# Substitutions in an antibody Fv against a rice Dicer domain

The target was the double-stranded RNA-binding (DRBM) domain of endoribonuclease Dicer homolog 3b from Oryza sativa subsp. japonica.

Target sequence: GPRSALFKLCKILQWPMPEFEFVEQRFRTPIVMDGATTTNFNSFVSTITLHIPDATTITFQGERRTDKKSAQDSASLMMLHKLQE

Starting Fv: VH: DVQLQESGPSLVKPSQTLSLTCSVTGDSHTAIVWSWIRKFPGNRLEYMGYVIGSRITYYNPSLKSRISITRDTSKNQYYLDLNSVTTEDTATYYCANLDRGYWGQGTLVTVSA VL: DIVLTQSPATLSVTPGNSVSLSCRASQSVSNKLHWYQQKSHESPRLLIKYATTLQSGIPSRFSGSGSGTDFTLSINSVETEDFGMYFCQQWYSMPYTFGGGTKLEIK

The site was largely helical, with K8, L9, K11, I12 and L13 in one stretch and L77 and L80 through Q84 in another. Loop residues Q14, W15 and E85, strand residue I52 and the N-terminus also contributed.

The prefixes H: and L: mark the binder's heavy and light chains, and unprefixed residues belong to the target. Numbering is sequential along each chain. All structures and changes in binding described here were computed, and none was measured. Each round modified the incumbent, the best design up to that point.

## 1. H:I32G

H:I32G, in CDR-H1, came out behind the starting design in the prediction and was dropped. The isoleucine had rested against L9 and Q84, whereas the variant could not be placed reliably on the target. Glycine probably removed useful nonpolar surface and loosened the loop.

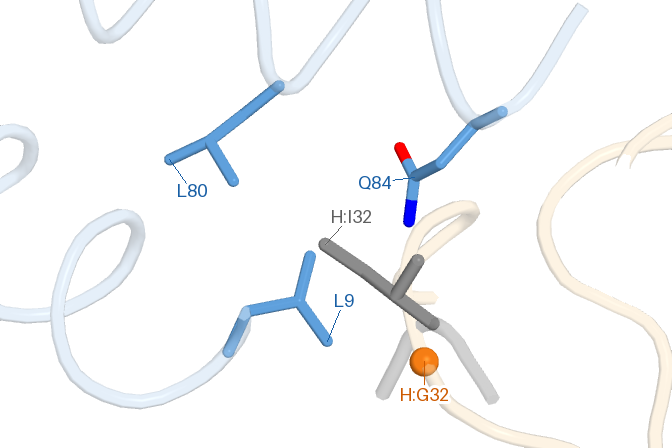
H:I32G is overlaid on the earlier pose near L9, L80 and Q84, with the old side chain gray, the new one orange and target residues blue. Throughout, dashed lines are the polar contacts of just the one model drawn; only those that persist from model to model count as bonds in the text.

## 2. H:H29F and H:T30M

Predicted affinity increased with the CDR-H1 pair H:H29F and H:T30M, and this variant became the incumbent. H:H29 had formed a backbone hydrogen bond to Q84, while H:F29 made no persistent contact. H:M30 reached L80, where threonine had engaged nothing consistently. Methionine's longer, nonpolar side chain plausibly suited that leucine, although neither substitution was tested alone.

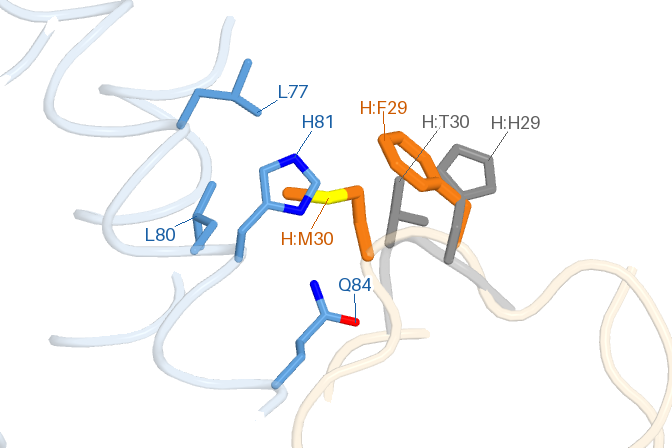
H:T30M and H:H29F are shown with L77, L80, H81 and Q84.

## 3. H:I56M and H:D99Q

The variant carrying H:I56M and H:D99Q was far inferior by the score and was discarded. H:I56 in CDR-H2 had lain against W15 and I52, while H:D99 in CDR-H3 had no stable partner at this stage. No dependable binding geometry emerged, so the contacts could not explain the loss.

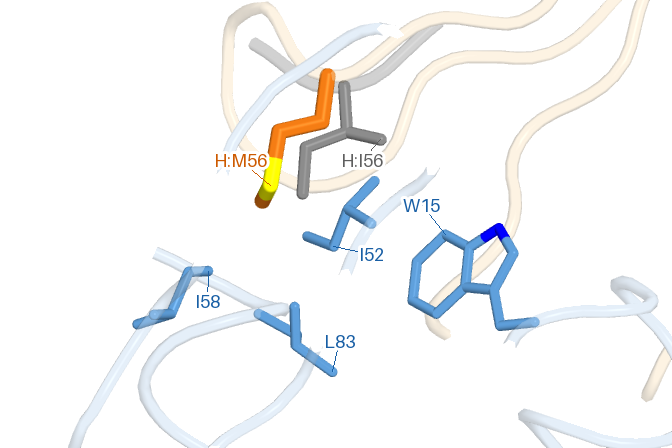
H:I56M is shown beside W15, I52, I58 and L83.

## 4. H:Y50I and L:W91L

H:Y50I with L:W91L was predicted to destabilize the complex greatly, and the incumbent stood. H:Y50 had contacted L13, and L:W91 had combined contact with I12 and a backbone hydrogen bond to Q14. The variant's placement was uncertain. Smaller aliphatic side chains may have failed to cover the hydrophobic surface that the two aromatic residues had reached.

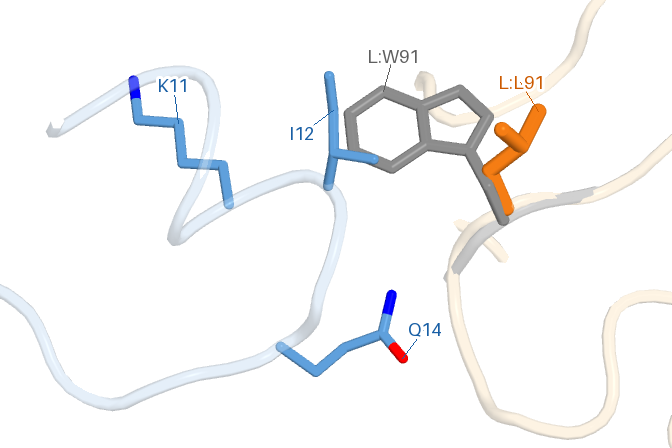
L:W91L is superimposed on the earlier pose beside K11, I12 and Q14.

## 5. H:A31F, H:I32L, H:V33I and L:Y96F

Together, H:A31F, H:I32L, H:V33I and L:Y96F came out ahead in the prediction, and all were carried forward. H:F31 made a backbone hydrogen bond to Q84, which alanine had only grazed. H:L32 added L80 to that position's contacts with L9 and Q84, and H:I33 reached L9 and I12 as well as L13. L:F96 gave up tyrosine's hydrogen bond to the I12 backbone for nonpolar contact with the same residue.

Elsewhere, H:F29 settled against L77, L80 and H81, while H:I52 lost L83. Broader hydrophobic coverage of both helical stretches was a likely reason for the combined gain.

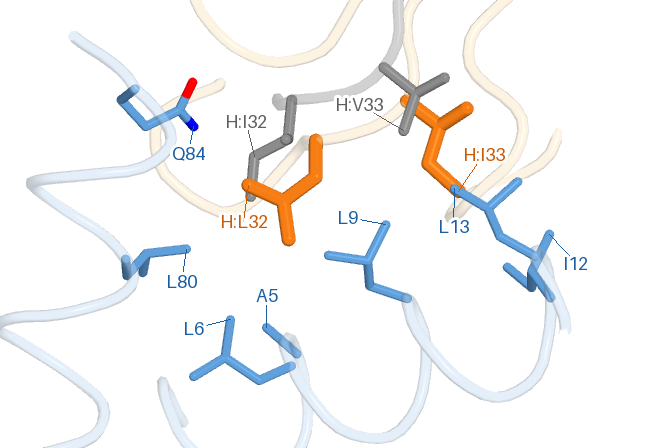
H:I32L and H:V33I appear with target residues including L9, I12, L13, L80 and Q84.

## 6. H:Y50P and H:I52V

With H:Y50P and H:I52V in CDR-H2, predicted affinity decreased sharply, and neither was kept. Proline retained only a marginal contact with L13. H:V52 added L9 and L13 to W15, and H:Y58 also engaged W15, but H:F31 lost its hydrogen bond to Q84 and L:Y50 left K11. Losing the tyrosine ring, or constraining the backbone with proline, may have outweighed the new contacts.

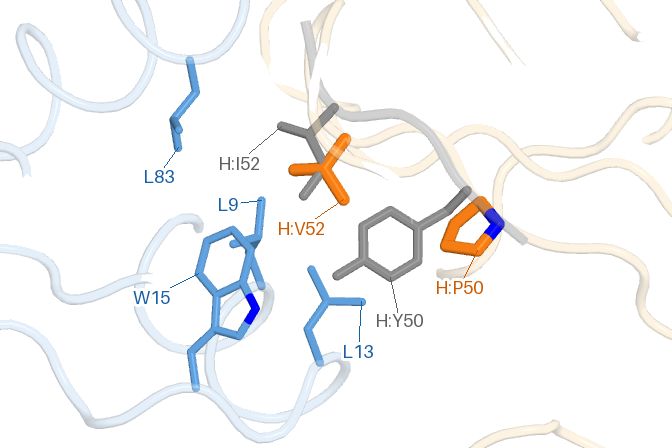
H:I52V and H:Y50P are drawn with L9, L13, W15 and L83.

## 7. H:I56V

H:I56V was about level with the incumbent by the score, so isoleucine stayed. Valine preserved the contacts with W15 and I52, suggesting that a slightly smaller branched side chain was enough for this hydrophobic patch.

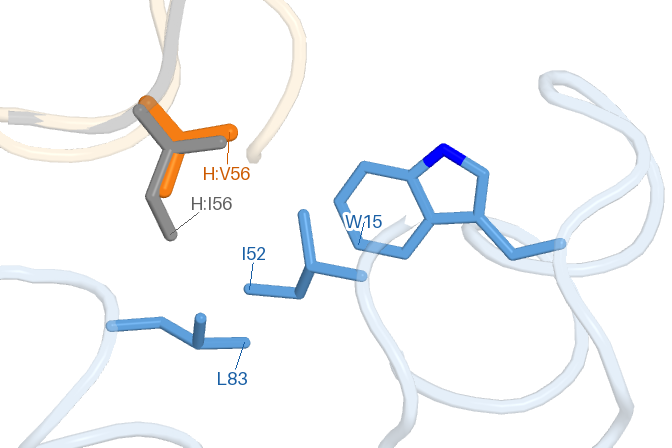
H:I56V is shown next to W15, I52 and L83.

## 8. H:Y50A, H:G53D, L:K32Q and L:F96M

The combination of H:Y50A, H:G53D, L:K32Q and L:F96M fell far behind in the prediction and was rejected. In the incumbent, H:Y50 met L13, H:G53 shared a main-chain hydrogen bond with L83, L:K32 brushed K11 and Q14, and L:F96 lay against I12. The variant gave no trustworthy model of the complex. Removing two rings and a flexible glycine could have contributed, but the effects were inseparable.

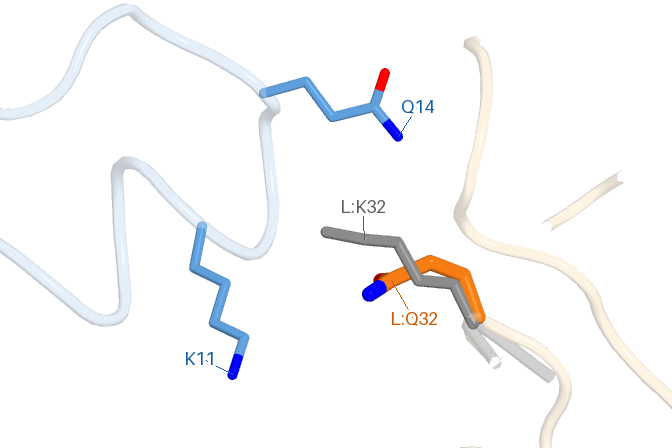
L:K32Q is overlaid on the earlier pose near K11 and Q14.

## 9. H:D99I and L:K32L

A large decrease in predicted affinity followed H:D99I and L:K32L, leaving the incumbent in place. H:D99 by now lay against K8 and made a backbone hydrogen bond to it, whereas isoleucine contacted I12 instead. L:L32 met K11 more fully than lysine had, and H:I52 regained L83, but H:F29 lost L77, L80 and its bond to Q84. The added nonpolar contacts apparently did not compensate for the losses at K8 and in CDR-H1.

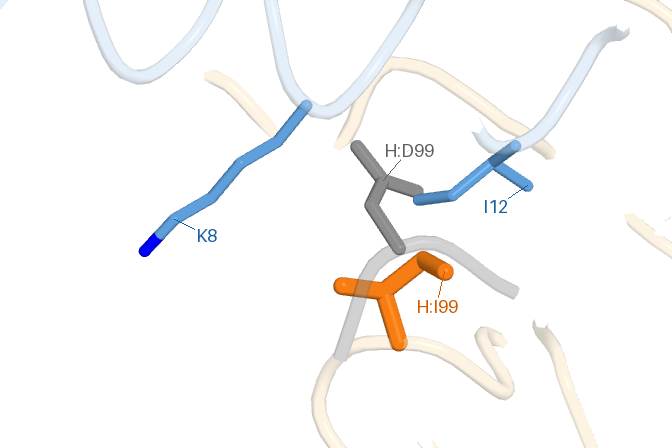
H:D99I appears with K8 and I12.

## 10. H:I52L, H:R100S, L:Y92F and L:F96L

H:I52L, H:R100S, L:Y92F and L:F96L gave a design that was markedly inferior by the score and was set aside. Previously, H:I52 had contacted W15, H:R100 had sat near the similarly charged K8, L:Y92 had made a backbone hydrogen bond to Q14, and L:F96 had met I12. The variant could not be positioned with confidence, leaving the cause unresolved.

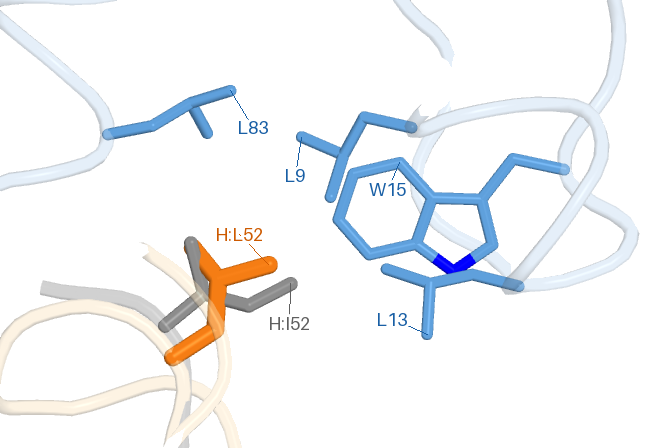
H:I52L is drawn among L9, L13, W15 and L83.

## 11. H:R100Y

H:R100Y, in CDR-H3, was predicted to stabilize the complex and entered the incumbent. Arginine had placed a positive charge close to K8, whereas the neutral tyrosine touched that lysine only lightly. H:R55 also gained a salt bridge with E85. Improved electrostatics therefore seemed a likelier explanation than packing by the new ring.

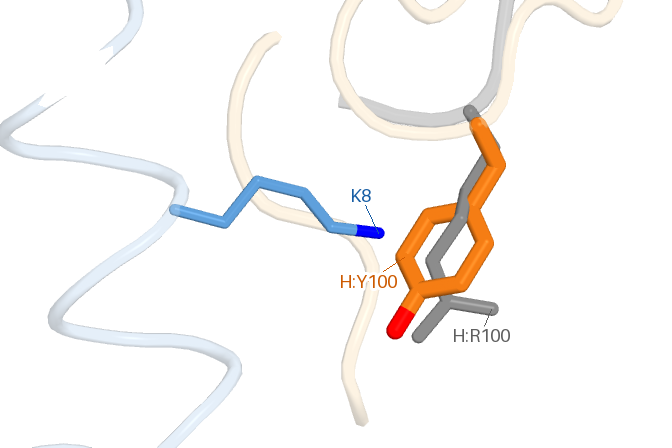
H:R100Y is shown beside K8.

## 12. H:F29H, H:M30N, H:F31S and H:S54R

Predicted affinity decreased steeply with H:F29H, H:M30N, H:F31S and H:S54R, and none was retained. H:F29 had covered L77, L80 and H81, H:M30 had contacted G1, P2 and L80, and both phenylalanines had made backbone hydrogen bonds to Q84. Their polar replacements kept only a faint contact between H:H29 and Q84.

H:R54 lay against E85 without serine's hydrogen bonds, and both the H:R55 salt bridge and a hydrogen bond from framework residue H:R71 to Q84 disappeared. Lost hydrophobic packing and lost polar contacts may both have mattered.

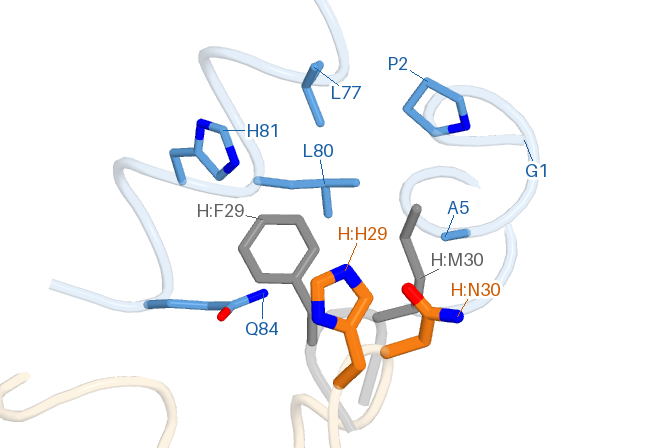
H:F29H and H:M30N appear with target residues including G1, P2, L77, L80, H81 and Q84.

## 13. H:F29H, H:M30N, H:F31S and L:F96Y

H:F29H, H:M30N and H:F31S, this time with L:F96Y, came out far behind in the prediction, and the incumbent remained. H:H29 kept the backbone hydrogen bond to Q84 but not the ring contacts, while H:N30 and H:S31 merely skimmed Q84. H:L32 lost L80, and H:R55 and H:R71 again lost their bonds.

L:Y96 held onto I12 and added a hydrogen bond to its backbone. Because H:S54 was intact here, the polar CDR-H1 shared with round 12 was the probable liability.

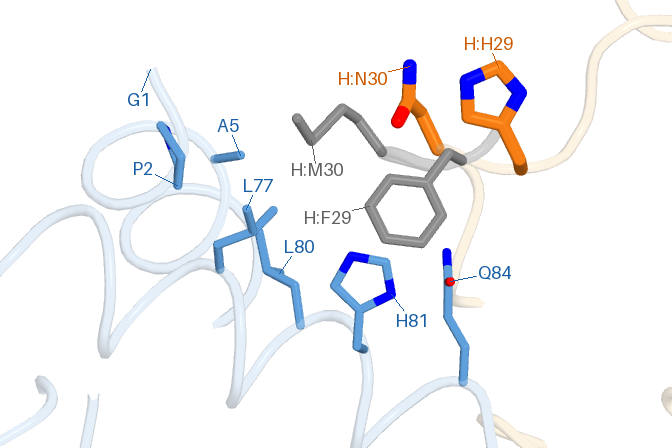
H:F29H and H:M30N are drawn near G1, P2, A5, L77, L80, H81 and Q84.

## 14. H:L32I

The single reversion H:L32I was predicted to destabilize the complex strongly, so leucine was kept. Both isomers contacted L9, L80 and Q84, so their direct partners did not explain the difference. Nearby, however, H:F29 lost L80 and H:M30 lost G1 and P2. Isoleucine branches closer to the backbone and may have altered how the whole loop sat on the target.

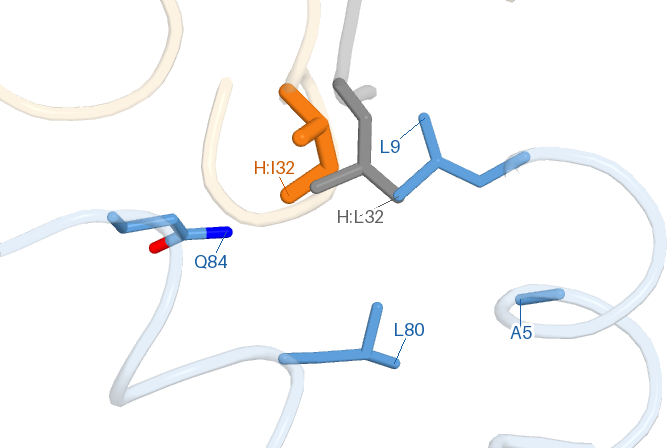
H:L32I is shown with A5, L9, L80 and Q84.

## 15. H:F31V, H:Y50D, H:D99F and H:Y100L

By the score, the design with H:F31V, H:Y50D, H:D99F and H:Y100L was far inferior, and it was not adopted. H:V31 only grazed Q84, without the hydrogen bond, and neither H:D50 nor H:L100 found a lasting partner. H:F99 contacted I12 in place of K8. H:I52 exchanged W15 for L9 and L13, and H:S54 lost its main-chain bond with E85. Replacing the ring beside L13 with a charge was one plausible cost among several.

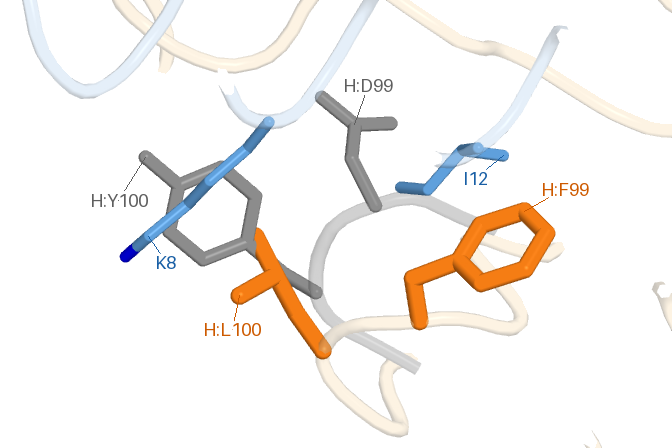
H:D99F and H:Y100L appear beside K8 and I12.

## 16. H:F31I, H:L32I, H:R55V and L:F96V

H:F31I, H:L32I, H:R55V and L:F96V greatly decreased predicted affinity, and the incumbent was unchanged. The binder shifted on the target. H:I31 lacked the hydrogen bond to Q84, H:I32 no longer reached L80, H:V55 gave up the E85 salt bridge, and L:V96 fell away from I12. H:F29 and H:M30 lost the same contacts as in round 14, consistent with a contribution from H:L32I.

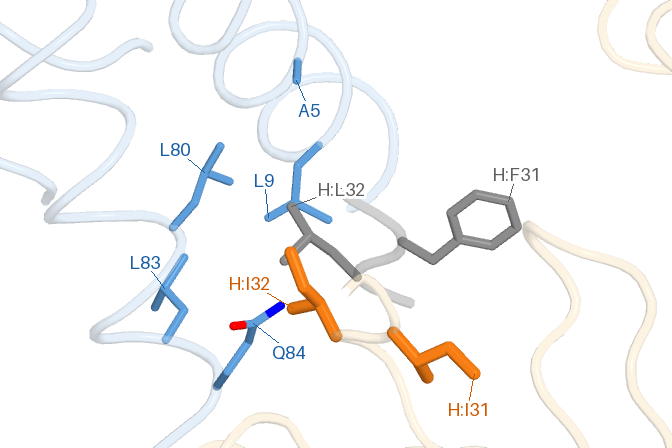
H:L32I and H:F31I are drawn with A5, L9, L80, L83 and Q84.

## The final design and what the predictions favored

The best design was the incumbent from round 11, which was far superior to the start by the score. It carried H:H29F, H:T30M, H:A31F, H:I32L, H:V33I, H:R100Y and L:Y96F, and its interface was predicted with moderate confidence.

Final Fv: VH: DVQLQESGPSLVKPSQTLSLTCSVTGDSFMFLIWSWIRKFPGNRLEYMGYVIGSRITYYNPSLKSRISITRDTSKNQYYLDLNSVTTEDTATYYCANLDYGYWGQGTLVTVSA VL: DIVLTQSPATLSVTPGNSVSLSCRASQSVSNKLHWYQQKSHESPRLLIKYATTLQSGIPSRFSGSGSGTDFTLSINSVETEDFGMYFCQQWYSMPFTFGGGTKLEIK

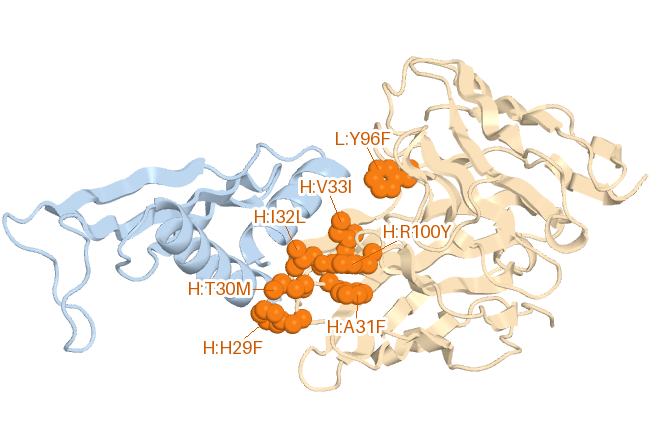
The final complex is shown with the target pale blue, the binder pale orange and the side chains that differ from the start as orange spheres.

The predictions favored a hydrophobic CDR-H1 spanning both helical stretches. H:F29 and H:M30 covered the surface around L80, H:F31 made a backbone hydrogen bond to Q84, H:L32 bridged L9 and L80, and H:I33 met L9, I12 and L13. Within this loop, only the preference for H:L32 was isolated, and even its isomer was a poor substitute.

Around I12 and L13, the favored design had aromatic residues at H:Y50, L:W91 and L:F96, although these were varied only alongside other positions. Branched nonpolar residues at H:I52 and H:I56 covered W15, with valine serving about equally at the latter. Polar contacts came from H:S54 and H:R55 at E85, H:R71 at Q84, L:Y92 at Q14 and H:D99 at K8, near which neutral H:Y100 was preferred to arginine.

The predictions argued against a polar CDR-H1, glycine or isoleucine in place of H:L32, removal of the aromatic rings, and positive charge beside K8. New hydrophobic contacts were not enough when they came at the expense of the fit between CDR-H1 and the surface around L80 and Q84.